Designing a minibinder against a bacterial UPF0213 protein

The target is the bacterial UPF0213 protein in the ldhD 5' region, or possibly one domain of it: MEAPSENGFYFYVLWCADQTLYTGYTVNLKQRVARHNSGQGAKYTRVPKRRPVQLLYYESFENQHDAMSAEYFFKKQSRKEKLKYLKNNGVIVTTFSH

The starting binder has 93 residues: DEREALIEAVLEVLEFVAAFLEGDGDEKAIEKFLERIDELAKLLGNTKDIEEVKEEFKRLFESDKPDYDALEDAIEDFFDVVSDSDEGAAASR

Structure prediction before any mutation:
């Protein structure tokens, strides 16, 4: 999914290389994804097996409080609930099994 | 009750962070924020991980120059610790 170029208040979901979901908040989504991929971002994505990350999904909000609130409440959901939410918004991920 | 207290504490942290990003905040507000983080550590029973996140925020608040990328890192690290410390959120990824 292509990140918007403009600043805003974004809640977003990443697909990590270890097939995990990671959720965040940012005002500049392109810059944030690049920071995750550089290994200089949040602790979760500093682990090499989790990179590269892909932007799966984002929502824009009217202010930072609402975007951060969305991040917090989404993080509390189970993986199944997260995948169901993404599917309901037209996002389906493919997992590897050997 | 304990879960409600946790949610309230997190929302108060969100309110401070939002105000700080808008340029509002003084030494008293920072002191109250750090106190609230300490209360949250008690609620979660996770002093070590919460203290690390608290130090991330302290470094940002003490810096002469705003680092919004590092602030976004600290926010994400904070919510990760809170989520991982809450029983029942461990299988969230």
């Amino acid at each position: 999914m292509e990140a918007p170029s403009e600043n805003g208040f974004y809640f977003y979901v990443l697909w990590c290389a270890d097939q995990t979901l990671y959720t965040g908040y940012t005002v500049n989504l392109k810059q944030r994804v690049a920071r995750h991929n550089s290994g200089q971002g949040a602790k979760y994505t500093r682990v090499p097996k989790r990179r590269p990350v892909q932007l799966l999904y984002y929502e824009s909000f009217e202010n930072q409080h609402d975007a951060m609130s969305a991040e917090y409440f989404f993080k509390k959901q189970s993986r199944k609930e997260k995948l169901k939410y993404l599917k309901n918004n037209g996002v389906i991920v493919t997992t590897f099994s050997h | 009750d304990e879960r409600e207290a946790l949610i309230e504490a997190v929302l108060e942290v969100l309110e401070f962070v939002a105000a700080f990003l808008e340029g509002d905040g003084d030494e008293k507000a920072i002191e109250k924020f750090l106190e609230r983080i300490d209360e949250l550590a008690k609620l979660l029973g996770n002093t070590k991980d919460i203290e690390e996140v608290k130090e991330e925020f302290k470094r940002l608040f003490e810096s002469d120059k705003p680092d919004y990328d590092a602030l976004e890192d600290a926010i994400e690290d904070f919510f990760d610790v809170v989520s991982d410390s809450d029983e029942g959120a461990a299988a969230s990824r």

The target site combines a helical face, including Met68, Tyr72 and Lys76, with strand residues such as Tyr22 and Tyr25 and a basic patch of Arg32, Arg35 and Lys43. The binder meets it mainly with helices 1 and 4 and its C-terminal tail. All structures and outcomes here are predicted, not measured, and may not reflect real binding. Every mutation is in the binder, and each candidate is built on, and compared with, the best design so far.

Candidate 1. The model estimates that p.Glu22Phe/p.Glu72Leu diminishes binding. Position 22, in helix 1, has no steady target contact either way. In helix 4, Glu72 hydrogen-bonds to target Thr26 and the Val27 backbone. Leucine keeps contact with target Tyr25 and Thr26 but cannot make those bonds. This may matter, though the two mutations cannot be separated.

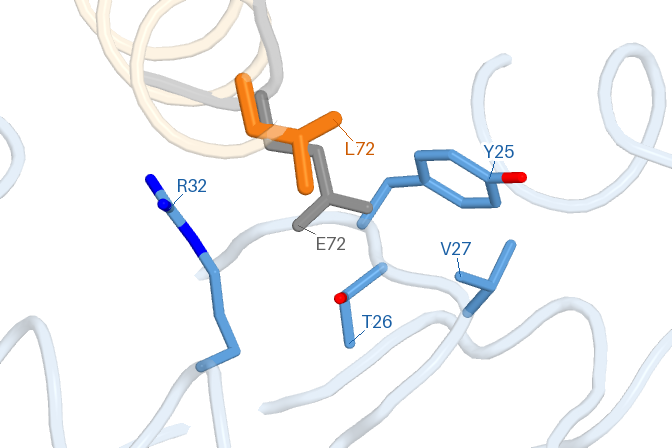
Binder p.Glu72Leu beside target Tyr25, Thr26, Val27 and Arg32, with the old side chain gray, the new one orange and target residues blue. Only one of the repeated predictions is pictured each time, with dashes for its possible hydrogen bonds; only those that persist from model to model count as bonds in the text.

Candidate 2. Predicted binding strength for p.Arg3Glu seems level with the best design so far. In helix 1, a positive charge near target Lys76 gives way to a salt bridge with it. The pairing looks attractive, but exposed salt bridges often gain little because water competes for both partners.

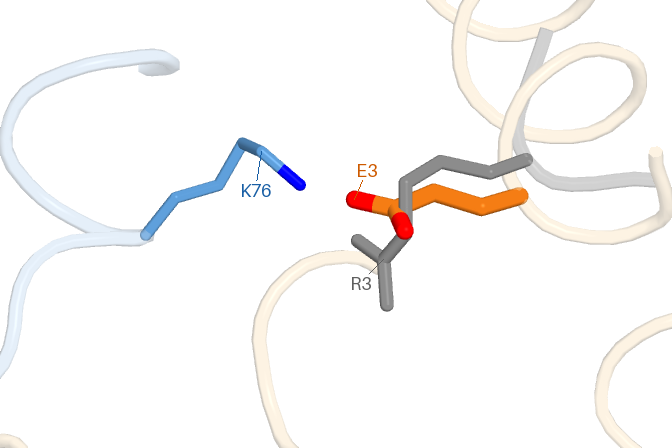
Binder p.Arg3Glu beside target Lys76.

Candidate 3. My read of the prediction for p.Leu21Ala/p.Asp77Lys is a probable loss in affinity. Alanine in helix 1 only grazes target Gln64, against which leucine rests. In helix 4, Asp77 lies against target Ala42 and Lys43 and hydrogen-bonds to the Lys43 backbone, whereas lysine makes no lasting contact. Binder Glu52 also loses its salt bridge to that target lysine. An added positive charge plausibly suits this basic patch poorly.

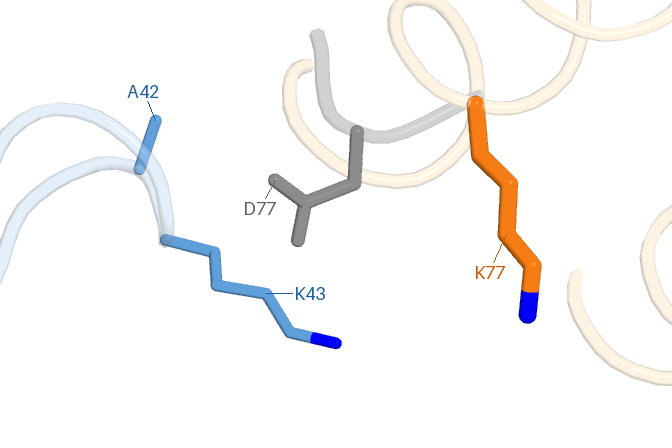
Binder p.Asp77Lys with target Ala42 and Lys43.

Candidate 4. For p.Glu76Asp/p.Asp86Glu, the computed verdict is stabilizing for binding. In helix 4, the shorter Asp76 gives up hydrogen bonds to target Tyr12, His36 and the Tyr25 backbone, but keeps the Arg32 salt bridge and stays near the like-charged Glu71. In the tail, the longer Glu86 forms a salt bridge with target Lys76, which aspartate hardly reaches. Either mutation could be responsible, and both are carried forward.

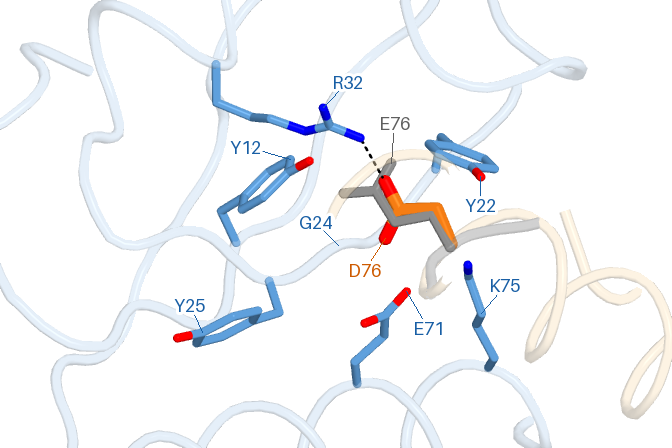
Binder p.Glu76Asp among target Tyr12, Tyr22, Gly24, Tyr25, Arg32, Glu71 and Lys75.

Candidate 5. The model estimates that p.Asp77Pro/p.Arg93Ser greatly diminishes binding. It cannot place this binder reliably, so the new contacts are unknown. Proline removes the acid that bonds to the target Lys43 backbone and may distort helix 4. Serine removes the long terminal side chain that lies against target Thr20 and Tyr44. Either could contribute.

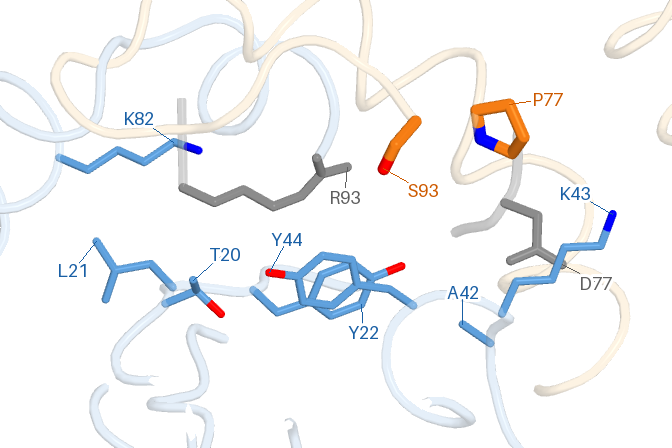
Binder p.Asp77Pro/p.Arg93Ser laid onto the earlier design's pose, with target Thr20, Leu21, Tyr22, Ala42, Lys43, Tyr44 and Lys82.

Candidate 6. Predicted binding for p.Glu72Arg seems about equal to that of the best design so far. Arginine loses the hydrogen bonds to target Thr26 and Val27 but lies along Tyr25 and Val27. Those bonds therefore appear dispensable, and their loss alone is a weak explanation for candidate 1.

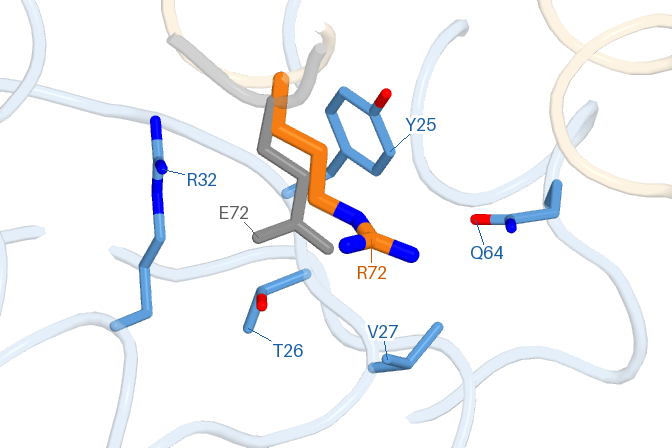
Binder p.Glu72Arg near target Tyr25, Thr26, Val27, Arg32 and Gln64.

Candidate 7. I read p.Arg93Ile as a probable loss in modelled affinity. Arg93 rests against target Thr20 and Tyr44 and makes backbone hydrogen bonds with target Leu21 and Arg79. Isoleucine holds none of these contacts, and binder Ala91 loses its backbone bond to target Arg79. The long arginine side chain seems to hold the tail where its backbone can pair with the target.

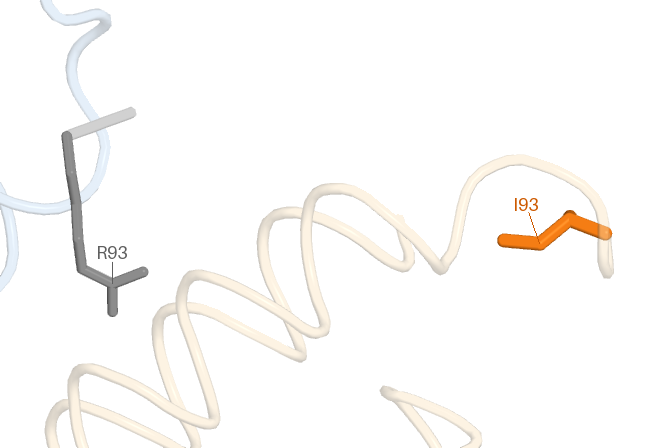
Binder p.Arg93Ile, with the old binder laid onto the new pose and no target residue close enough to be drawn.

Candidate 8. The computed verdict on p.Glu72Trp/p.Asp76Leu is strongly destabilizing for binding. Both new side chains touch target Tyr25, but the salt bridge from position 76 to target Arg32 disappears. The binder shifts, and helix 1 loses contacts with target Met68, Tyr72 and Phe73. Replacing two acids with bulky hydrophobic groups probably mismatches this polar region, though neither mutation is tested alone.

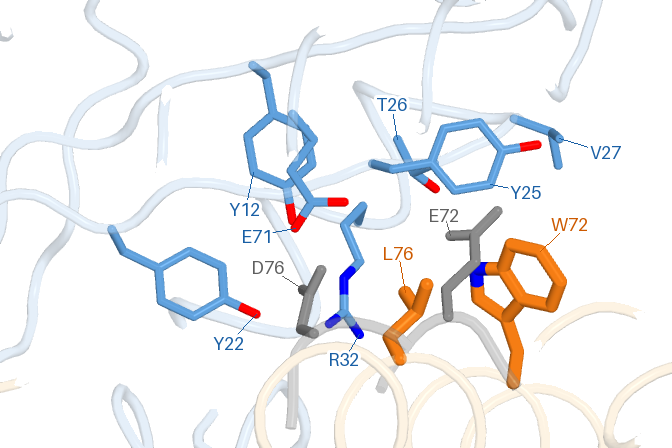
Binder p.Glu72Trp/p.Asp76Leu with target Tyr12, Tyr22, Tyr25, Thr26, Val27, Arg32 and Glu71.

Candidate 9. The model estimates that p.Ser83Tyr/p.Ser92Gln weakens binding. In helix 4, Tyr83 lies against target Lys75 and Lys76 but lacks serine's hydrogen bond to the Lys75 backbone. In the tail, Gln92 gains contact with target Ser78 and bonds to the Arg79 backbone, while binder Ala91 loses its bond there. With gains and losses mixed, the contacts give no clear explanation.

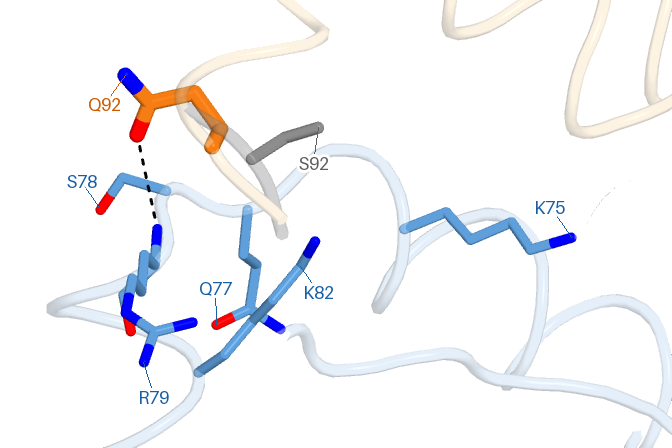
Binder p.Ser92Gln beside target Lys75, Gln77, Ser78, Arg79 and Lys82.

Candidate 10. Predicted binding strength for p.Phe79Tyr seems lower than for the best design so far. Phe79, in helix 4, nestles among target Met68, Glu71, Tyr72 and Lys75. The added hydroxyl hydrogen-bonds to the Met68 backbone, but helix 1 loses contacts with target His65 and Phe73. The extra bulk and polarity may cost more here than the bond repays.

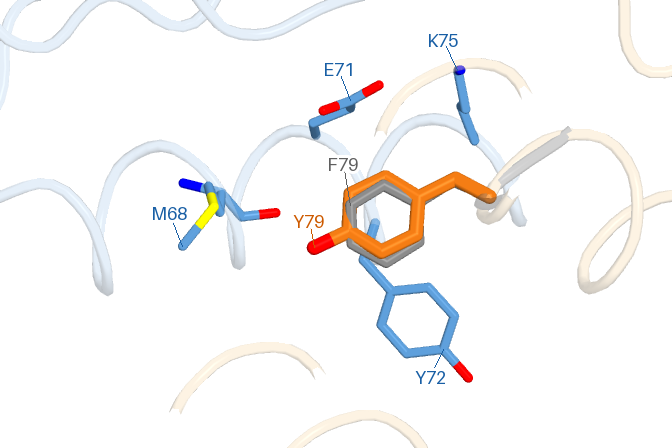
Binder p.Phe79Tyr among target Met68, Glu71, Tyr72 and Lys75.

Candidate 11. My read of the prediction for p.Leu21Ala is probably no real difference. Alanine again gives up most of the contact with target Gln64. Although the background has changed slightly, this points to p.Asp77Lys as the likelier cause of the predicted loss in candidate 3.

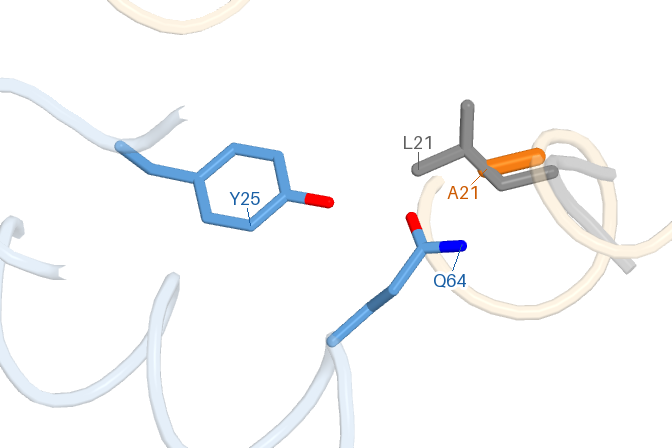
Binder p.Leu21Ala with target Tyr25 and Gln64.

Candidate 12. For p.Val82Ile, the computed verdict is neutral for binding. Both side chains only brush target Tyr72 from helix 4, so the extra carbon seems to find nothing useful to fill.

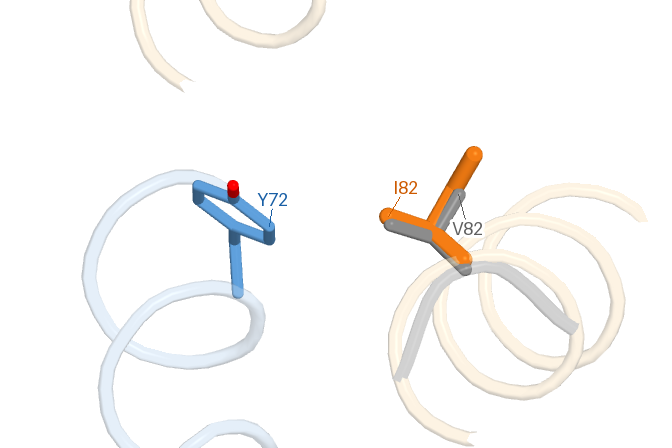
Binder p.Val82Ile near target Tyr72.

Candidate 13. The model estimates that p.Ala18Pro leaves binding about unchanged. Alanine's contact with target His65 gives way to a faint one with Gln64. Elsewhere in helix 1, Val10, Leu11 and Leu14 lose contacts, while Glu4 engages target Tyr72 and Lys76. These changes may offset each other, although proline is usually unwelcome within a helix.

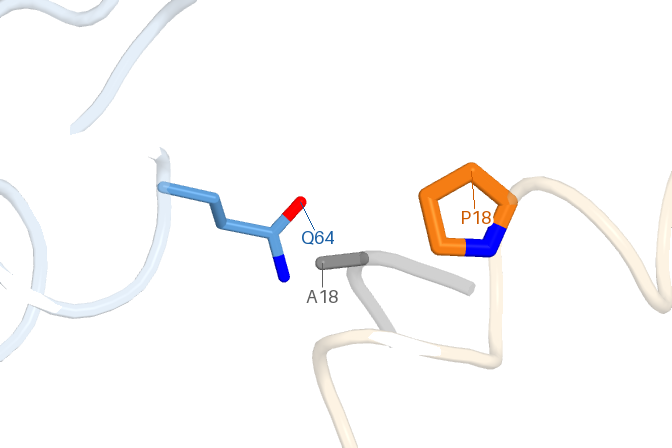
Binder p.Ala18Pro near target Gln64, with the old binder laid onto the new pose.

Candidate 14. Predicted binding for p.Ile7Met seems level with the best design so far. In helix 1, isoleucine skims target Tyr72 and Phe73, while the more flexible methionine settles against Phe73. That closer hydrophobic contact apparently adds little.

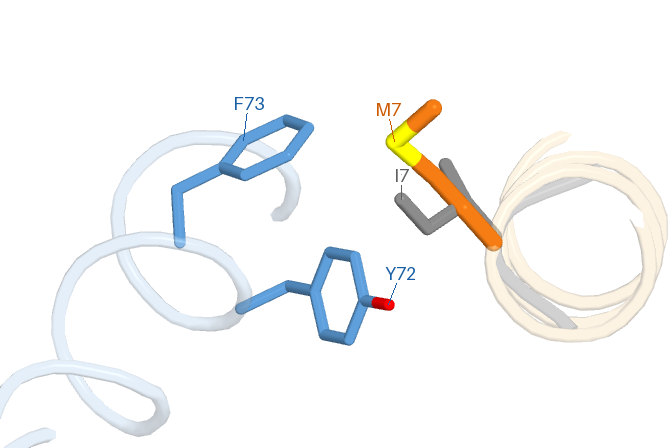
Binder p.Ile7Met beside target Tyr72 and Phe73.

Candidate 15. I read p.Val17Phe/p.Ile75Met as probably making no difference to modelled affinity. Both positions face target Met68. Phe17 maintains that contact from helix 1, while Met75 loosens it from helix 4. The area may tolerate varied hydrophobic shapes, or the two effects may cancel.

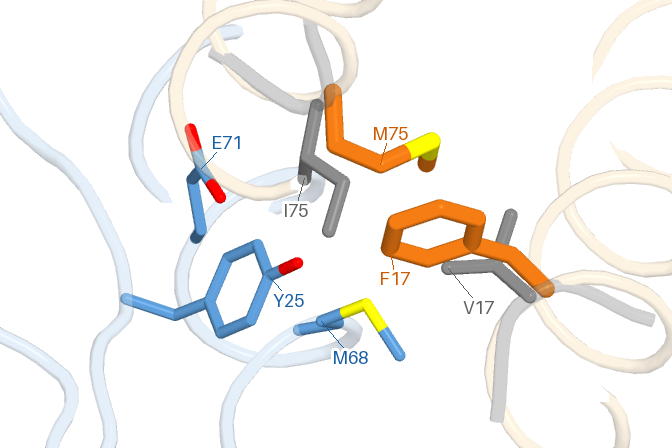
Binder p.Val17Phe/p.Ile75Met with target Tyr25, Met68 and Glu71.

Candidate 16. The computed verdict on p.Phe79Leu is stabilizing for binding. Leucine loses contact with target Met68 but keeps Glu71, Tyr72 and Lys75. In helix 1, Ile7 now rests against target Tyr72, and Leu11 gains a backbone hydrogen bond with target His65, although binder Asp76 and Ser83 lose their bonds to target Lys75. Together with the tyrosine result, this suggests that a smaller nonpolar side chain lets the helices seat better. The mutation is carried forward.

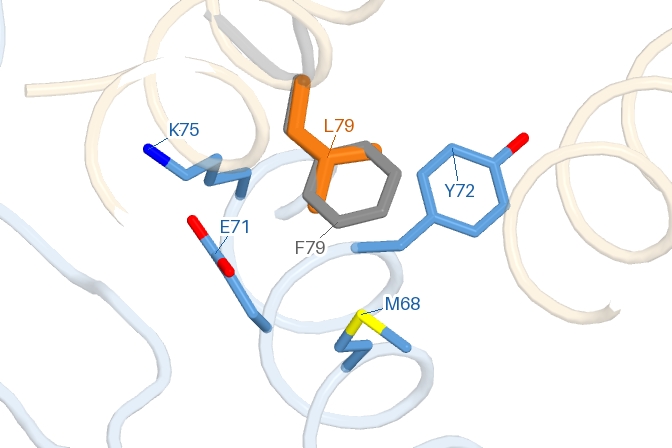
Binder p.Phe79Leu among target Met68, Glu71, Tyr72 and Lys75.

Candidate 17. The model estimates that p.Ile7Glu does not appreciably change binding. Glutamate keeps contact with target Tyr72, loses Phe73 and forms a salt bridge with Lys76. Binder Glu86 loses its own bridge to that lysine, so one acidic partner may simply replace another.

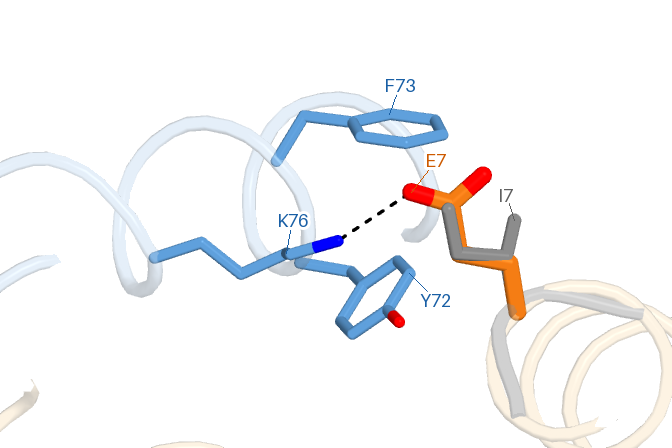
Binder p.Ile7Glu with target Tyr72, Phe73 and Lys76.

The best design overall is candidate 16, which carries p.Glu76Asp/p.Phe79Leu/p.Asp86Glu. It is predicted to bind far better than the starting design, with a confidently modelled interface.

Its sequence is: DEREALIEAVLEVLEFVAAFLEGDGDEKAIEKFLERIDELAKLLGNTKDIEEVKEEFKRLFESDKPDYDALEDAIDDFLDVVSDSEEGAAASR

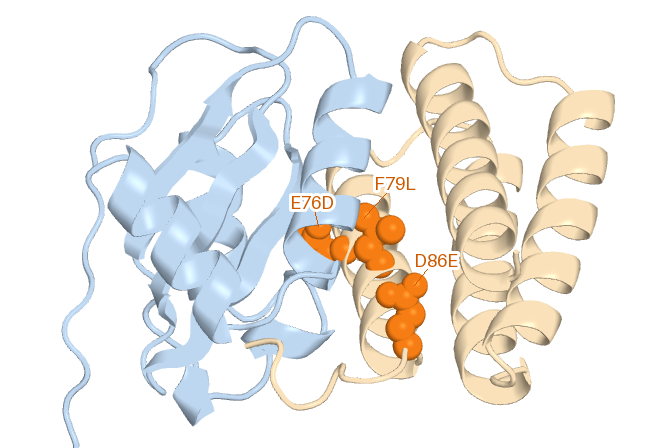
The whole final complex, with the target pale blue, the binder pale orange and side chains that differ from the start as orange spheres.

The predictions favor a binder with an acidic face on helix 4. Binder Asp73 and Asp76 pair with target Arg32, Asp69 and Asp73 with Arg35, and Asp80 with Lys75, while Asp77 bonds to the Lys43 backbone. Aspartate at 76 is favored in combination with Glu86, which reaches target Lys76. Beside this face, the predictions favor a modest nonpolar side chain at binder position 79, with leucine ahead of phenylalanine and tyrosine last. Hydrophobic helix 1 residues, including Val10, Leu11 and Leu14, cover target Met68, Tyr72 and Phe73, and binder Arg93 appears to secure the tail against target Thr20 and Tyr44.

Binder positions 3, 7, 21 and 82 tolerate the substitutions tried, and 72 accepts either charge. The clearest things to avoid are isoleucine at 93 and tyrosine at 79. On evidence from paired mutations only, the predictions also disfavor lysine or proline at 77, hydrophobic replacements at 72 and 76, and enlarging both Ser83 and Ser92.